Improving the predicted affinity of a minibinder for a clostridial EIIA 2 protein

The target is the EIIA 2 protein of the phosphoenolpyruvate-dependent sugar phosphotransferase system from Clostridia.

Target sequence: MAEKIDFLILSDLEVESKEKAIECIIEKLEQENYLNDKEKFFEDVVERESKYPTYIGYGIGLPHSQSIEVNRPCVAISRLKNSIDWTAEKEKVDTIFLIAVPKESKDNLHLKILAKLSRLLMHEDFREGVKNLKEKELLELLNKKIEE

Starting binder sequence: QSNELTIIRFLLRELPLAILEYLEEDDDDDDVRSIFSVVMSILDDFLDDFPDSEEAREIIEEFRDFLFSQ

Here is the predicted structure of the unmutated complex.
């Protein structure tokens, strides 16, 4: 993957619903200057989520949007204190990867990030690292694996 | 039923959505060819990663054949 991707980590997030989790993560993205308008980006993510819930197994959700409100690419990882319902079938999520990509990204960066994370998350050692590493070590793992 | 199949099904829902988003923007033909090329590359990468799962391989290959016929 040629373009550099930033990672943000939110540990011990305590929320009661999918929408609140997404809102909190987007607030962090805005605070770190990844977004023009957090409310419009929230609408973009929720609209995509409404088509098919982004539950990918293993207690992991992947809400995402390619949006004009995103200034530069970022993947925000949130580790929830307690699992929450992600789907109408009450599949539980305790880990969220929120993918924010600018609308005009080149080479379909959005899809490349989704595919790369999906492949990595199929491996138990990567999933264990995501859930258990301290933030500095997790950032090192993510930067190493996404570059490969 | 396996979590591996859940990830694959998730991705196979995302790929058509991404294609449709590009078609709605009505960009030039190079953008359309680029999205198809990326999608095919993604499917090939997954097929390379899962040599041990015949169910996963069959699902991915059927989807790839469907896209090729379009």
């Amino acid at each position: 993957m040629a373009e550099k991707i930033d990672f943000l980590i939110l540990s011990d997030l305590e929320v009661e619903s999918k929408e609140k989790a997404i809102e909190c993560i987007i607030e962090k993205l805005e605070q770190e200057n990844y977004l023009n308008d957090k409310e419009k980006f929230f609408e973009d993510v929720v609209e995509r989520e409404s088509k098919y819930p982004t539950y990918i197994g293993y207690g992991i959700g992947l809400p995402h949007s390619q949006s004009i409100e995103v200034n530069r690419p970022c993947v925000a990882i949130s580790r929830l204190k307690n699992s929450i319902d992600w789907t109408a079938e009450k599949e539980k999520v305790d880990t969220i990867f929120l993918i924010a990509v600018p609308k005009e990204s080149k080479d379909n960066l959005h899809l490349k990030i989704l595919a790369k994370l999906s492949r990595l998350l199929m491996h138990e050692d990567f999933r264990e690292g995501v859930k258990n590493l301290k933030e500095k070590e997790l950032l090192e793992l993510l930067n190493k694996k996404i570059e490969e | 039923q396996s979590n591996e199949l859940t990830i694959i099904r998730f991705l196979l829902r995302e790929l058509p959505l991404a294609i449709l988003e590009y078609l709605e923007e009505d960009d030039d033909d190079d953008d359309v060819r680029s999205i198809f090329s990326v999608v095919m590359s993604i499917l090939d990468d997954f097929l390379d990663d899962f040599p041990d799962s015949e169910e996963a391989r069959e699902i991915i290959e059927e989807f790839r054949d469907f896209l090729f016929s379009q």

Every structure described here, and every gain, loss or lack of change in affinity, is computed rather than measured.

Variant 1. The binder receives valine in place of Ile35, a residue of its second helix that rests against the target's Asn108. Affinity is expected to stay about the same. The shorter valine only grazes Asn108, which suggests that this contact contributes little. The starting design remains the incumbent, the best design so far and the basis for the next variant.

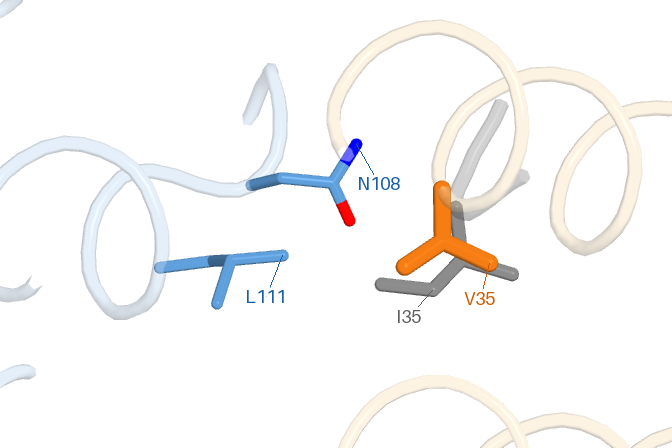
Valine in place of binder Ile35, near target Asn108 and Leu111, with the old side chain in gray, the new one in orange and target residues in blue. Throughout, dashed lines are the polar contacts of just the one model drawn; a bond that most other predictions lack is treated as absent in the text.

Variant 2. Further along the second helix, tryptophan goes in place of Ile42, which lies against the target's Leu111 and Ala115. This replacement is expected to reduce affinity, and it is not kept. The modelling gives no reliable placement for the tryptophan, so its contacts are unknown. The bulky indole ring may simply need more room than the target helix leaves here.

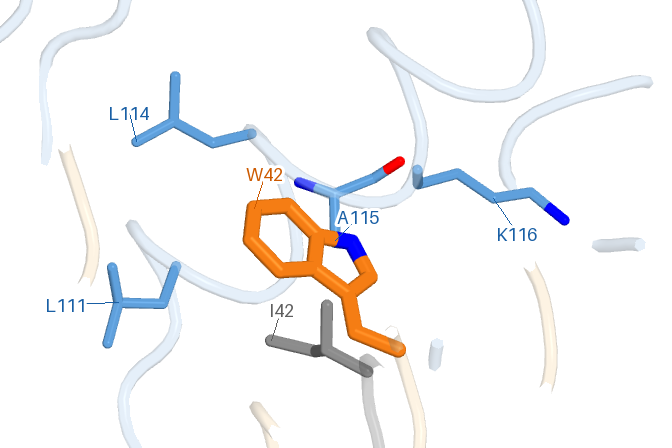
Tryptophan in place of binder Ile42, with target Leu111, Leu114, Ala115 and Lys116.

Variant 3. This variant has glycine in place of Pro16, which sits within the binder's first helix and has no lasting contact with the target. It is expected to enhance affinity greatly and becomes the incumbent. Glycine makes no lasting contact either, so the cause probably lies within the binder. Proline lacks the backbone NH needed for helical hydrogen bonding and tends to bend a helix. Glycine, though a poor helix former itself, restores that NH and may let the neighboring interface residues settle better against the target.

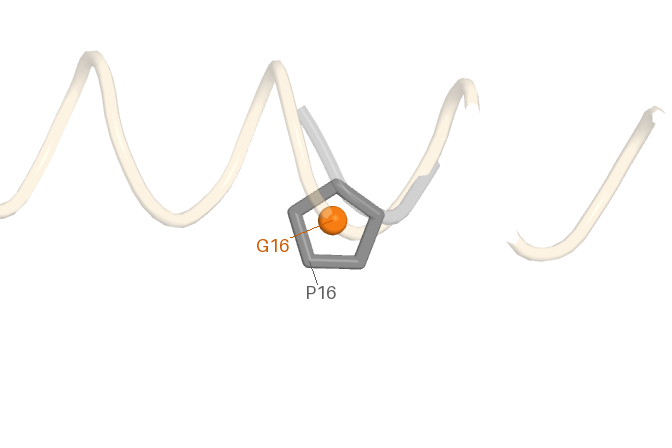
Glycine in place of binder Pro16, with no target residue near enough to be drawn.

Variant 4. Next comes tyrosine in place of Ile7, a first-helix residue nestled among the target's Ile56, Tyr58, Ser118, Leu121 and Met122. A large reduction in affinity is expected, so the incumbent stands. Tyrosine donates a hydrogen bond to the backbone of Leu121 but loses touch with Ser118. Nearby, the binder's Asn3 gives up its hydrogen bond to the Tyr58 backbone, Thr6 leaves Gly57, and Ile8 leaves Met122. The rigid ring appears too large for this mostly nonpolar pocket, displacing its neighbors at a cost the new bond cannot repay.

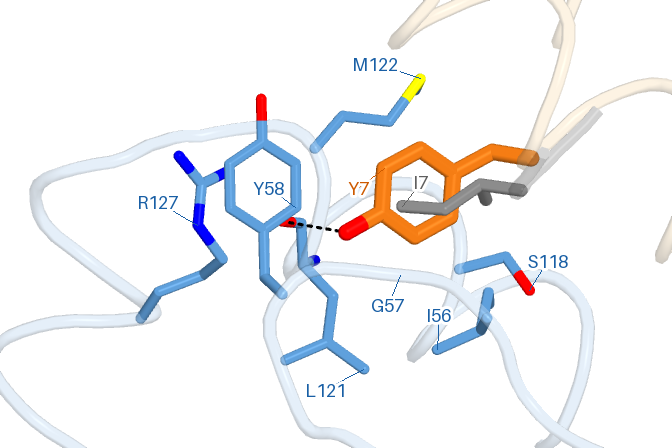
Tyrosine in place of binder Ile7, with target Ile56, Gly57, Tyr58, Ser118, Leu121, Met122 and Arg127.

Variant 5. The binder now carries valine in place of Ile42, the residue spanning the target's Leu111 and Ala115. The replacement is expected to reduce affinity sharply and is discarded. Valine reaches Ala115 but not Leu111. The binder's Val38 also parts from Asn108 and its Phe46 from Ser118, although Phe10 picks up Tyr52. Together with the tryptophan result, this suggests a site sensitive to size, where isoleucine is long enough to support the second helix without crowding it.

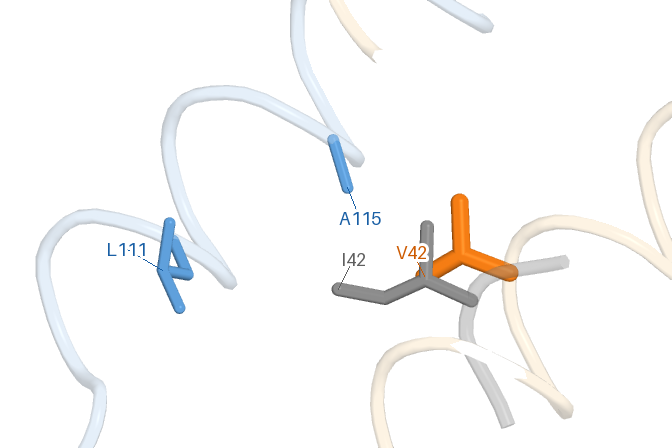
Valine in place of binder Ile42, with target Leu111 and Ala115.

Variant 6. Leucine is tried in place of Ile35, which in the incumbent touches the target's Asn108 and Leu111. This is expected to enhance affinity, and the variant takes over as the incumbent. The contacts do not explain the gain: leucine only brushes those residues, and the binder's Tyr22 loses a hydrogen bond to Asn108. One possibility is that leucine suits a helix better than isoleucine or valine, both of which branch close to the backbone.

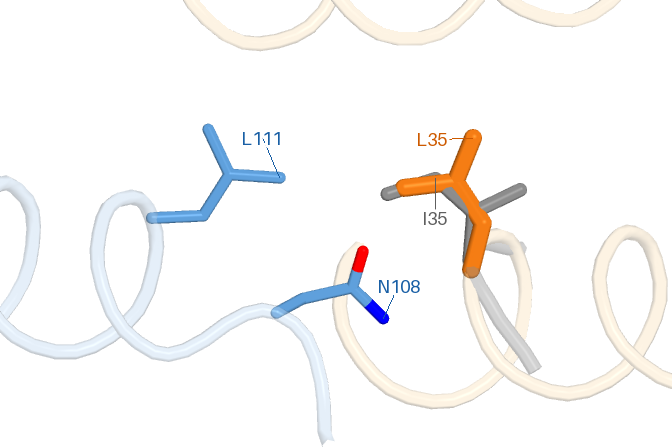
Leucine in place of binder Ile35, with target Asn108 and Leu111.

Variant 7. Methionine goes in place of Ile7, in the pocket formed by the target's Ile56, Tyr58, Ser118, Leu121 and Met122. Affinity is expected to be reduced, and the incumbent is retained. Methionine keeps all those partners, and the binder's Phe46 even gains Ala115, so the contacts offer no clear reason. Holding a more flexible side chain still may carry a cost.

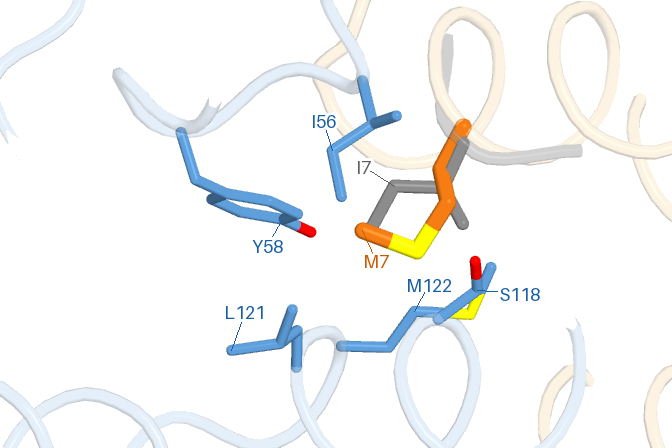
Methionine in place of binder Ile7, with target Ile56, Tyr58, Ser118, Leu121 and Met122.

Variant 8. Four replacements arrive together: isoleucine in place of Thr6, methionine in place of Ile7, glutamate in place of Asp45 and valine in place of Phe50. Beforehand, Thr6 touches the target's Ile56, Ile7 fills its pocket, Asp45 in the second helix forms a salt bridge with Arg119, and Phe50 in the following loop leans on Met122. The combination is expected to enhance affinity, and all four are carried into the new incumbent. Ile6 covers Tyr55, Ile56 and Gly57, Met7 keeps the pocket contacts, and Glu45 preserves the salt bridge. Val50 scarcely reaches Met122, but the binder's Glu4 now meets it, while Phe46 gains Ala115 and Asp49 packs against Arg119. Wider nonpolar coverage at position 6 may help, though no single replacement can be credited. Since methionine alone is unfavorable, either its partners outweigh it or they change how it fits.

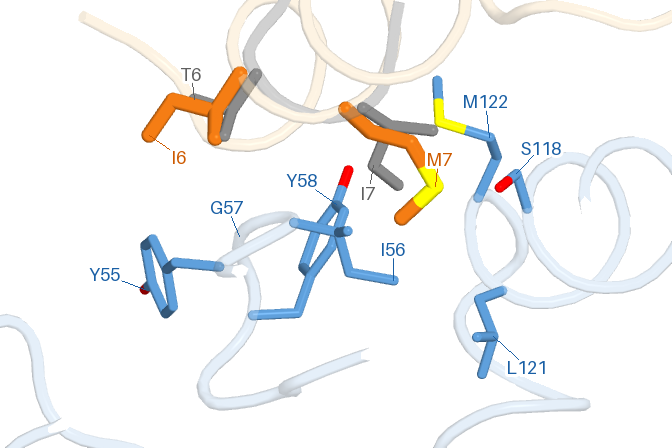
Methionine in place of binder Ile7 and isoleucine in place of Thr6, with target Tyr55, Ile56, Gly57, Tyr58, Ser118, Leu121 and Met122.

Variant 9. In the first helix, aspartate stands in place of Glu21, which forms a salt bridge with the target's Lys51. Little change in affinity is expected, and Glu21 stays. Aspartate has the same charge but a shorter reach, and it makes no persistent target contact. The bridge therefore seems dispensable, as is common for ion pairs that compete with water.

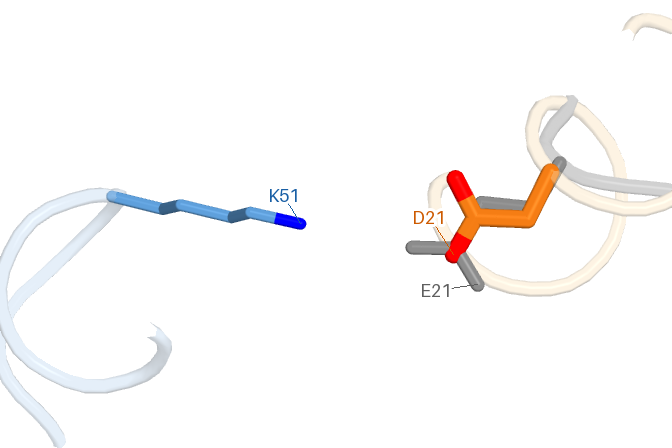
Aspartate in place of binder Glu21, with target Lys51.

Variant 10. This variant has tryptophan in place of Ile6, which covers the target's loop residues Tyr55, Ile56 and Gly57. It is expected to reduce affinity and is set aside. Tryptophan keeps Tyr55 and Gly57 and extends to Glu91, but it loses Ile56, and the binder's Ile8 separates from Met122. Both threonine and isoleucine touch Ile56, so a compact side chain probably fits this loop better than a broad ring.

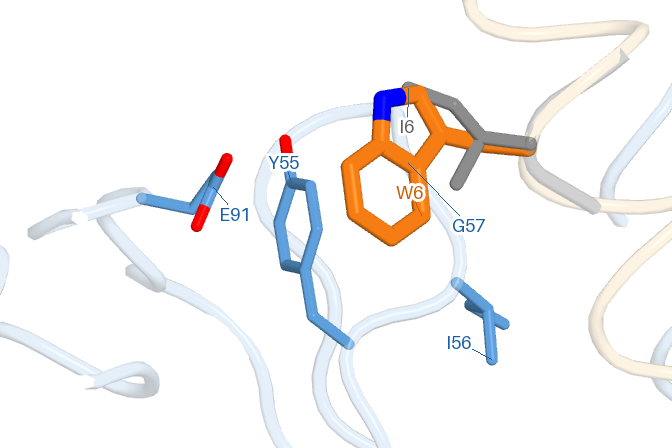
Tryptophan in place of binder Ile6, with target Tyr55, Ile56, Gly57 and Glu91.

Variant 11. The binder receives asparagine in place of Gln1, alanine in place of Asn3, glycine in place of Ser34 and alanine in place of Asp49. In the incumbent, Gln1 has no stable partner, while Asn3 touches the target's Gly57 and Tyr58 and hydrogen-bonds to the Tyr58 backbone. Ser34 skims Asp107 and Asn108, and Asp49 forms a salt bridge with Arg119 and a hydrogen bond with His123. Together the replacements are expected to reduce affinity greatly, and none is kept. Ala3 still touches Tyr58 and Ala49 still touches Arg119, but their polar bonds are gone. Asn1 merely grazes Tyr58, as Gly34 does Asn108. The binder's Ile6 loses Gly57 and Met7 loses Ser118, though Leu17 gains Lys51. Losing polar anchors on both helices is a plausible cause, but this variant cannot apportion the effect.

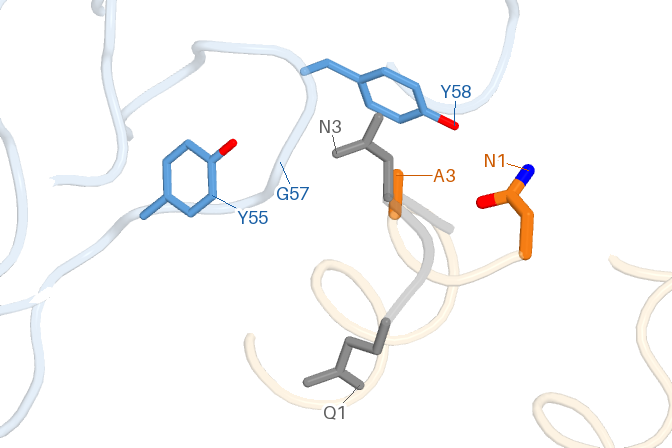
Alanine in place of binder Asn3 and asparagine in place of Gln1, with target Tyr55, Gly57 and Tyr58.

Variant 12. Alanine in place of Asn3 is now tested alone, at the residue that contacts the target's Gly57 and bonds to the Tyr58 backbone. Affinity is expected to be reduced, so the incumbent holds. Alanine still touches Tyr58, but the hydrogen bond disappears, and both this position and the binder's Ile6 lose Gly57. Asparagine probably pins the start of the first helix to the target loop. The loss is smaller than in variant 11, implying that the other replacements there add to it.

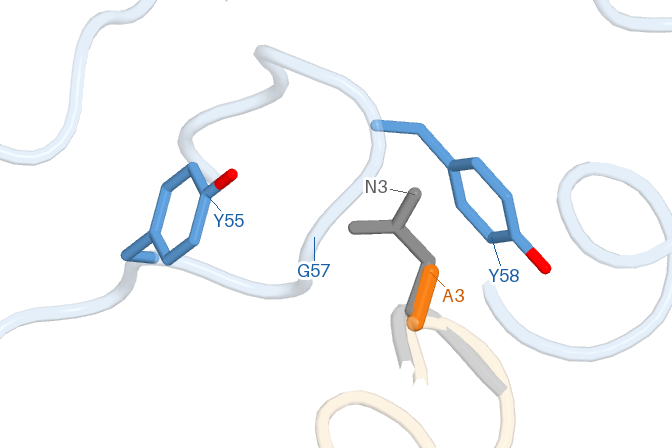
Alanine in place of binder Asn3, with target Tyr55, Gly57 and Tyr58.

Variant 13. Threonine goes in place of Asp31, a second-helix residue with no regular target contact. The expected effect on affinity is neutral, and the replacement is not adopted. Threonine also stays clear of the target, so the charge at this position seems to matter little.

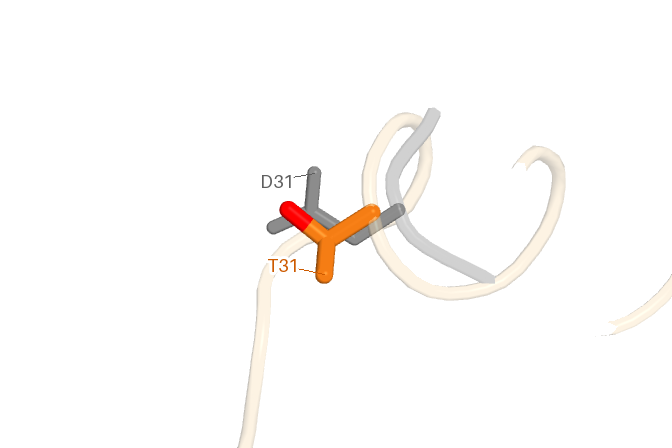
Threonine in place of binder Asp31, with no target residue near enough to be drawn.

Variant 14. The binder carries glutamine in place of Ser34, which lightly touches the target's Asp107 and Asn108. Affinity is expected to be essentially unchanged, leaving the incumbent as it is. The longer glutamine rests against Asp107 and hydrogen-bonds to it. That bond may do little more than replace bonds to water, while restraining a flexible side chain.

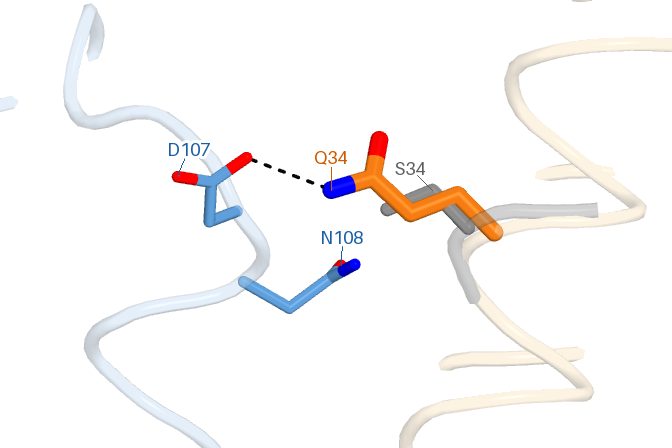
Glutamine in place of binder Ser34, with target Asp107 and Asn108.

Variant 15. Serine is introduced in place of Phe46, whose ring extends from the second helix onto the target's Ala115, Ser118 and Arg119. This is expected to reduce affinity severely, and Phe46 is retained. Serine touches only Met122. The binder's Asp49 loses its packing and salt bridge with Arg119, and Ile8 loses Met122. A new hydrogen bond from Glu4 to Tyr58 and a contact from Leu11 to Ser118 do not compensate. The ring likely both buries nonpolar surface and supports the neighboring ion pair, which a small polar side chain cannot do.

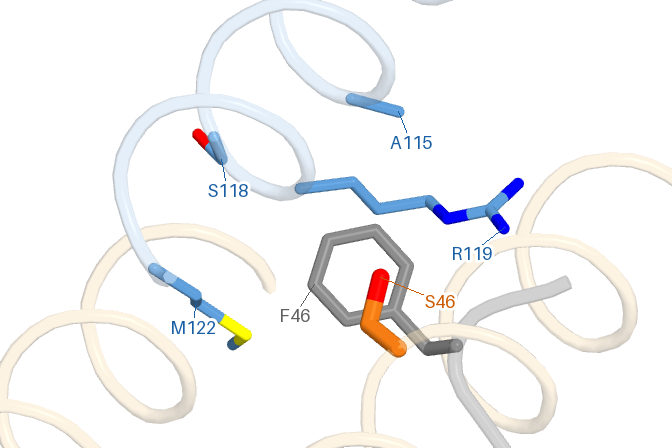
Serine in place of binder Phe46, with target Ala115, Ser118, Arg119 and Met122.

Variant 16. In the first helix, glutamate goes in place of Ala18, which touches the target's Leu111. No appreciable change in affinity is expected, and the incumbent stays. Glutamate keeps Leu111 and adds packing and a hydrogen bond with His110, while the binder's Glu14 gains packing on Tyr52 and Val50 on Arg119. The cost of partly shielding a charge from water may cancel these gains.

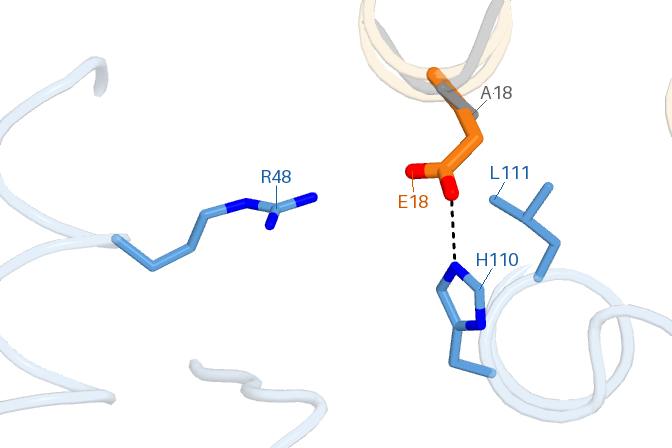
Glutamate in place of binder Ala18, with target Arg48, His110 and Leu111.

The best design overall is variant 8, which differs from the start by Ile6, Met7, Gly16, Leu35, Glu45 and Val50. Its interface is predicted with confidence, and its affinity is expected to be greatly enhanced over that of the starting binder.

Final binder sequence: QSNELIMIRFLLRELGLAILEYLEEDDDDDDVRSLFSVVMSILDEFLDDVPDSEEAREIIEEFRDFLFSQ

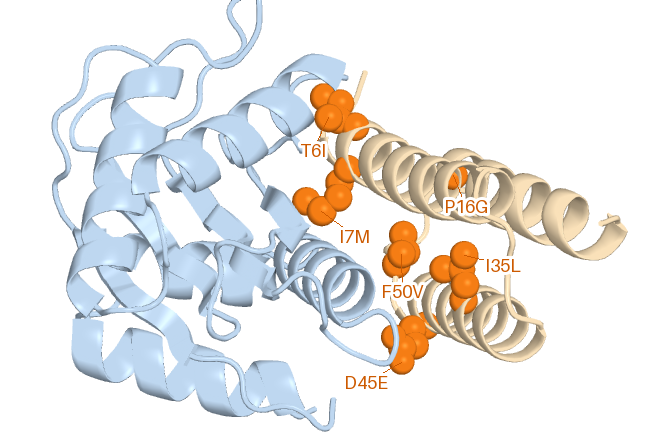
The final complex, with the target in pale blue, the binder in pale orange and the side chains that differ from the start as orange spheres.

For this target, the predictions favor closely fitted nonpolar side chains along the target helix from Leu111 to Met122 and the adjacent loop from Tyr55 to Tyr58. On the binder, that means isoleucine at position 42, a large nonpolar group such as phenylalanine at 46, and a compact residue such as isoleucine at 6. Position 7 suits an aliphatic side chain, with methionine favored only as part of a combination. Phe10 and Glu14 also make extensive modelled contacts, the latter with the target's Arg48, Tyr52 and His64, but neither is varied here.

Among the polar positions, the predictions favor asparagine at 3, bonded to the target's Tyr58 backbone. Acidic residues at 45 and 49 pair with Arg119, although their individual worth is not isolated. Adding or removing polar contacts at 18, 21 and 34 makes little predicted difference. Leucine at 35 and the removal of proline at 16 are favored, probably for the sake of the binder's own helices. The replacements to avoid are bulky rings at 6, 7 and 42, smaller side chains at 42 and 46, and any that give up the hydrogen bond at 3.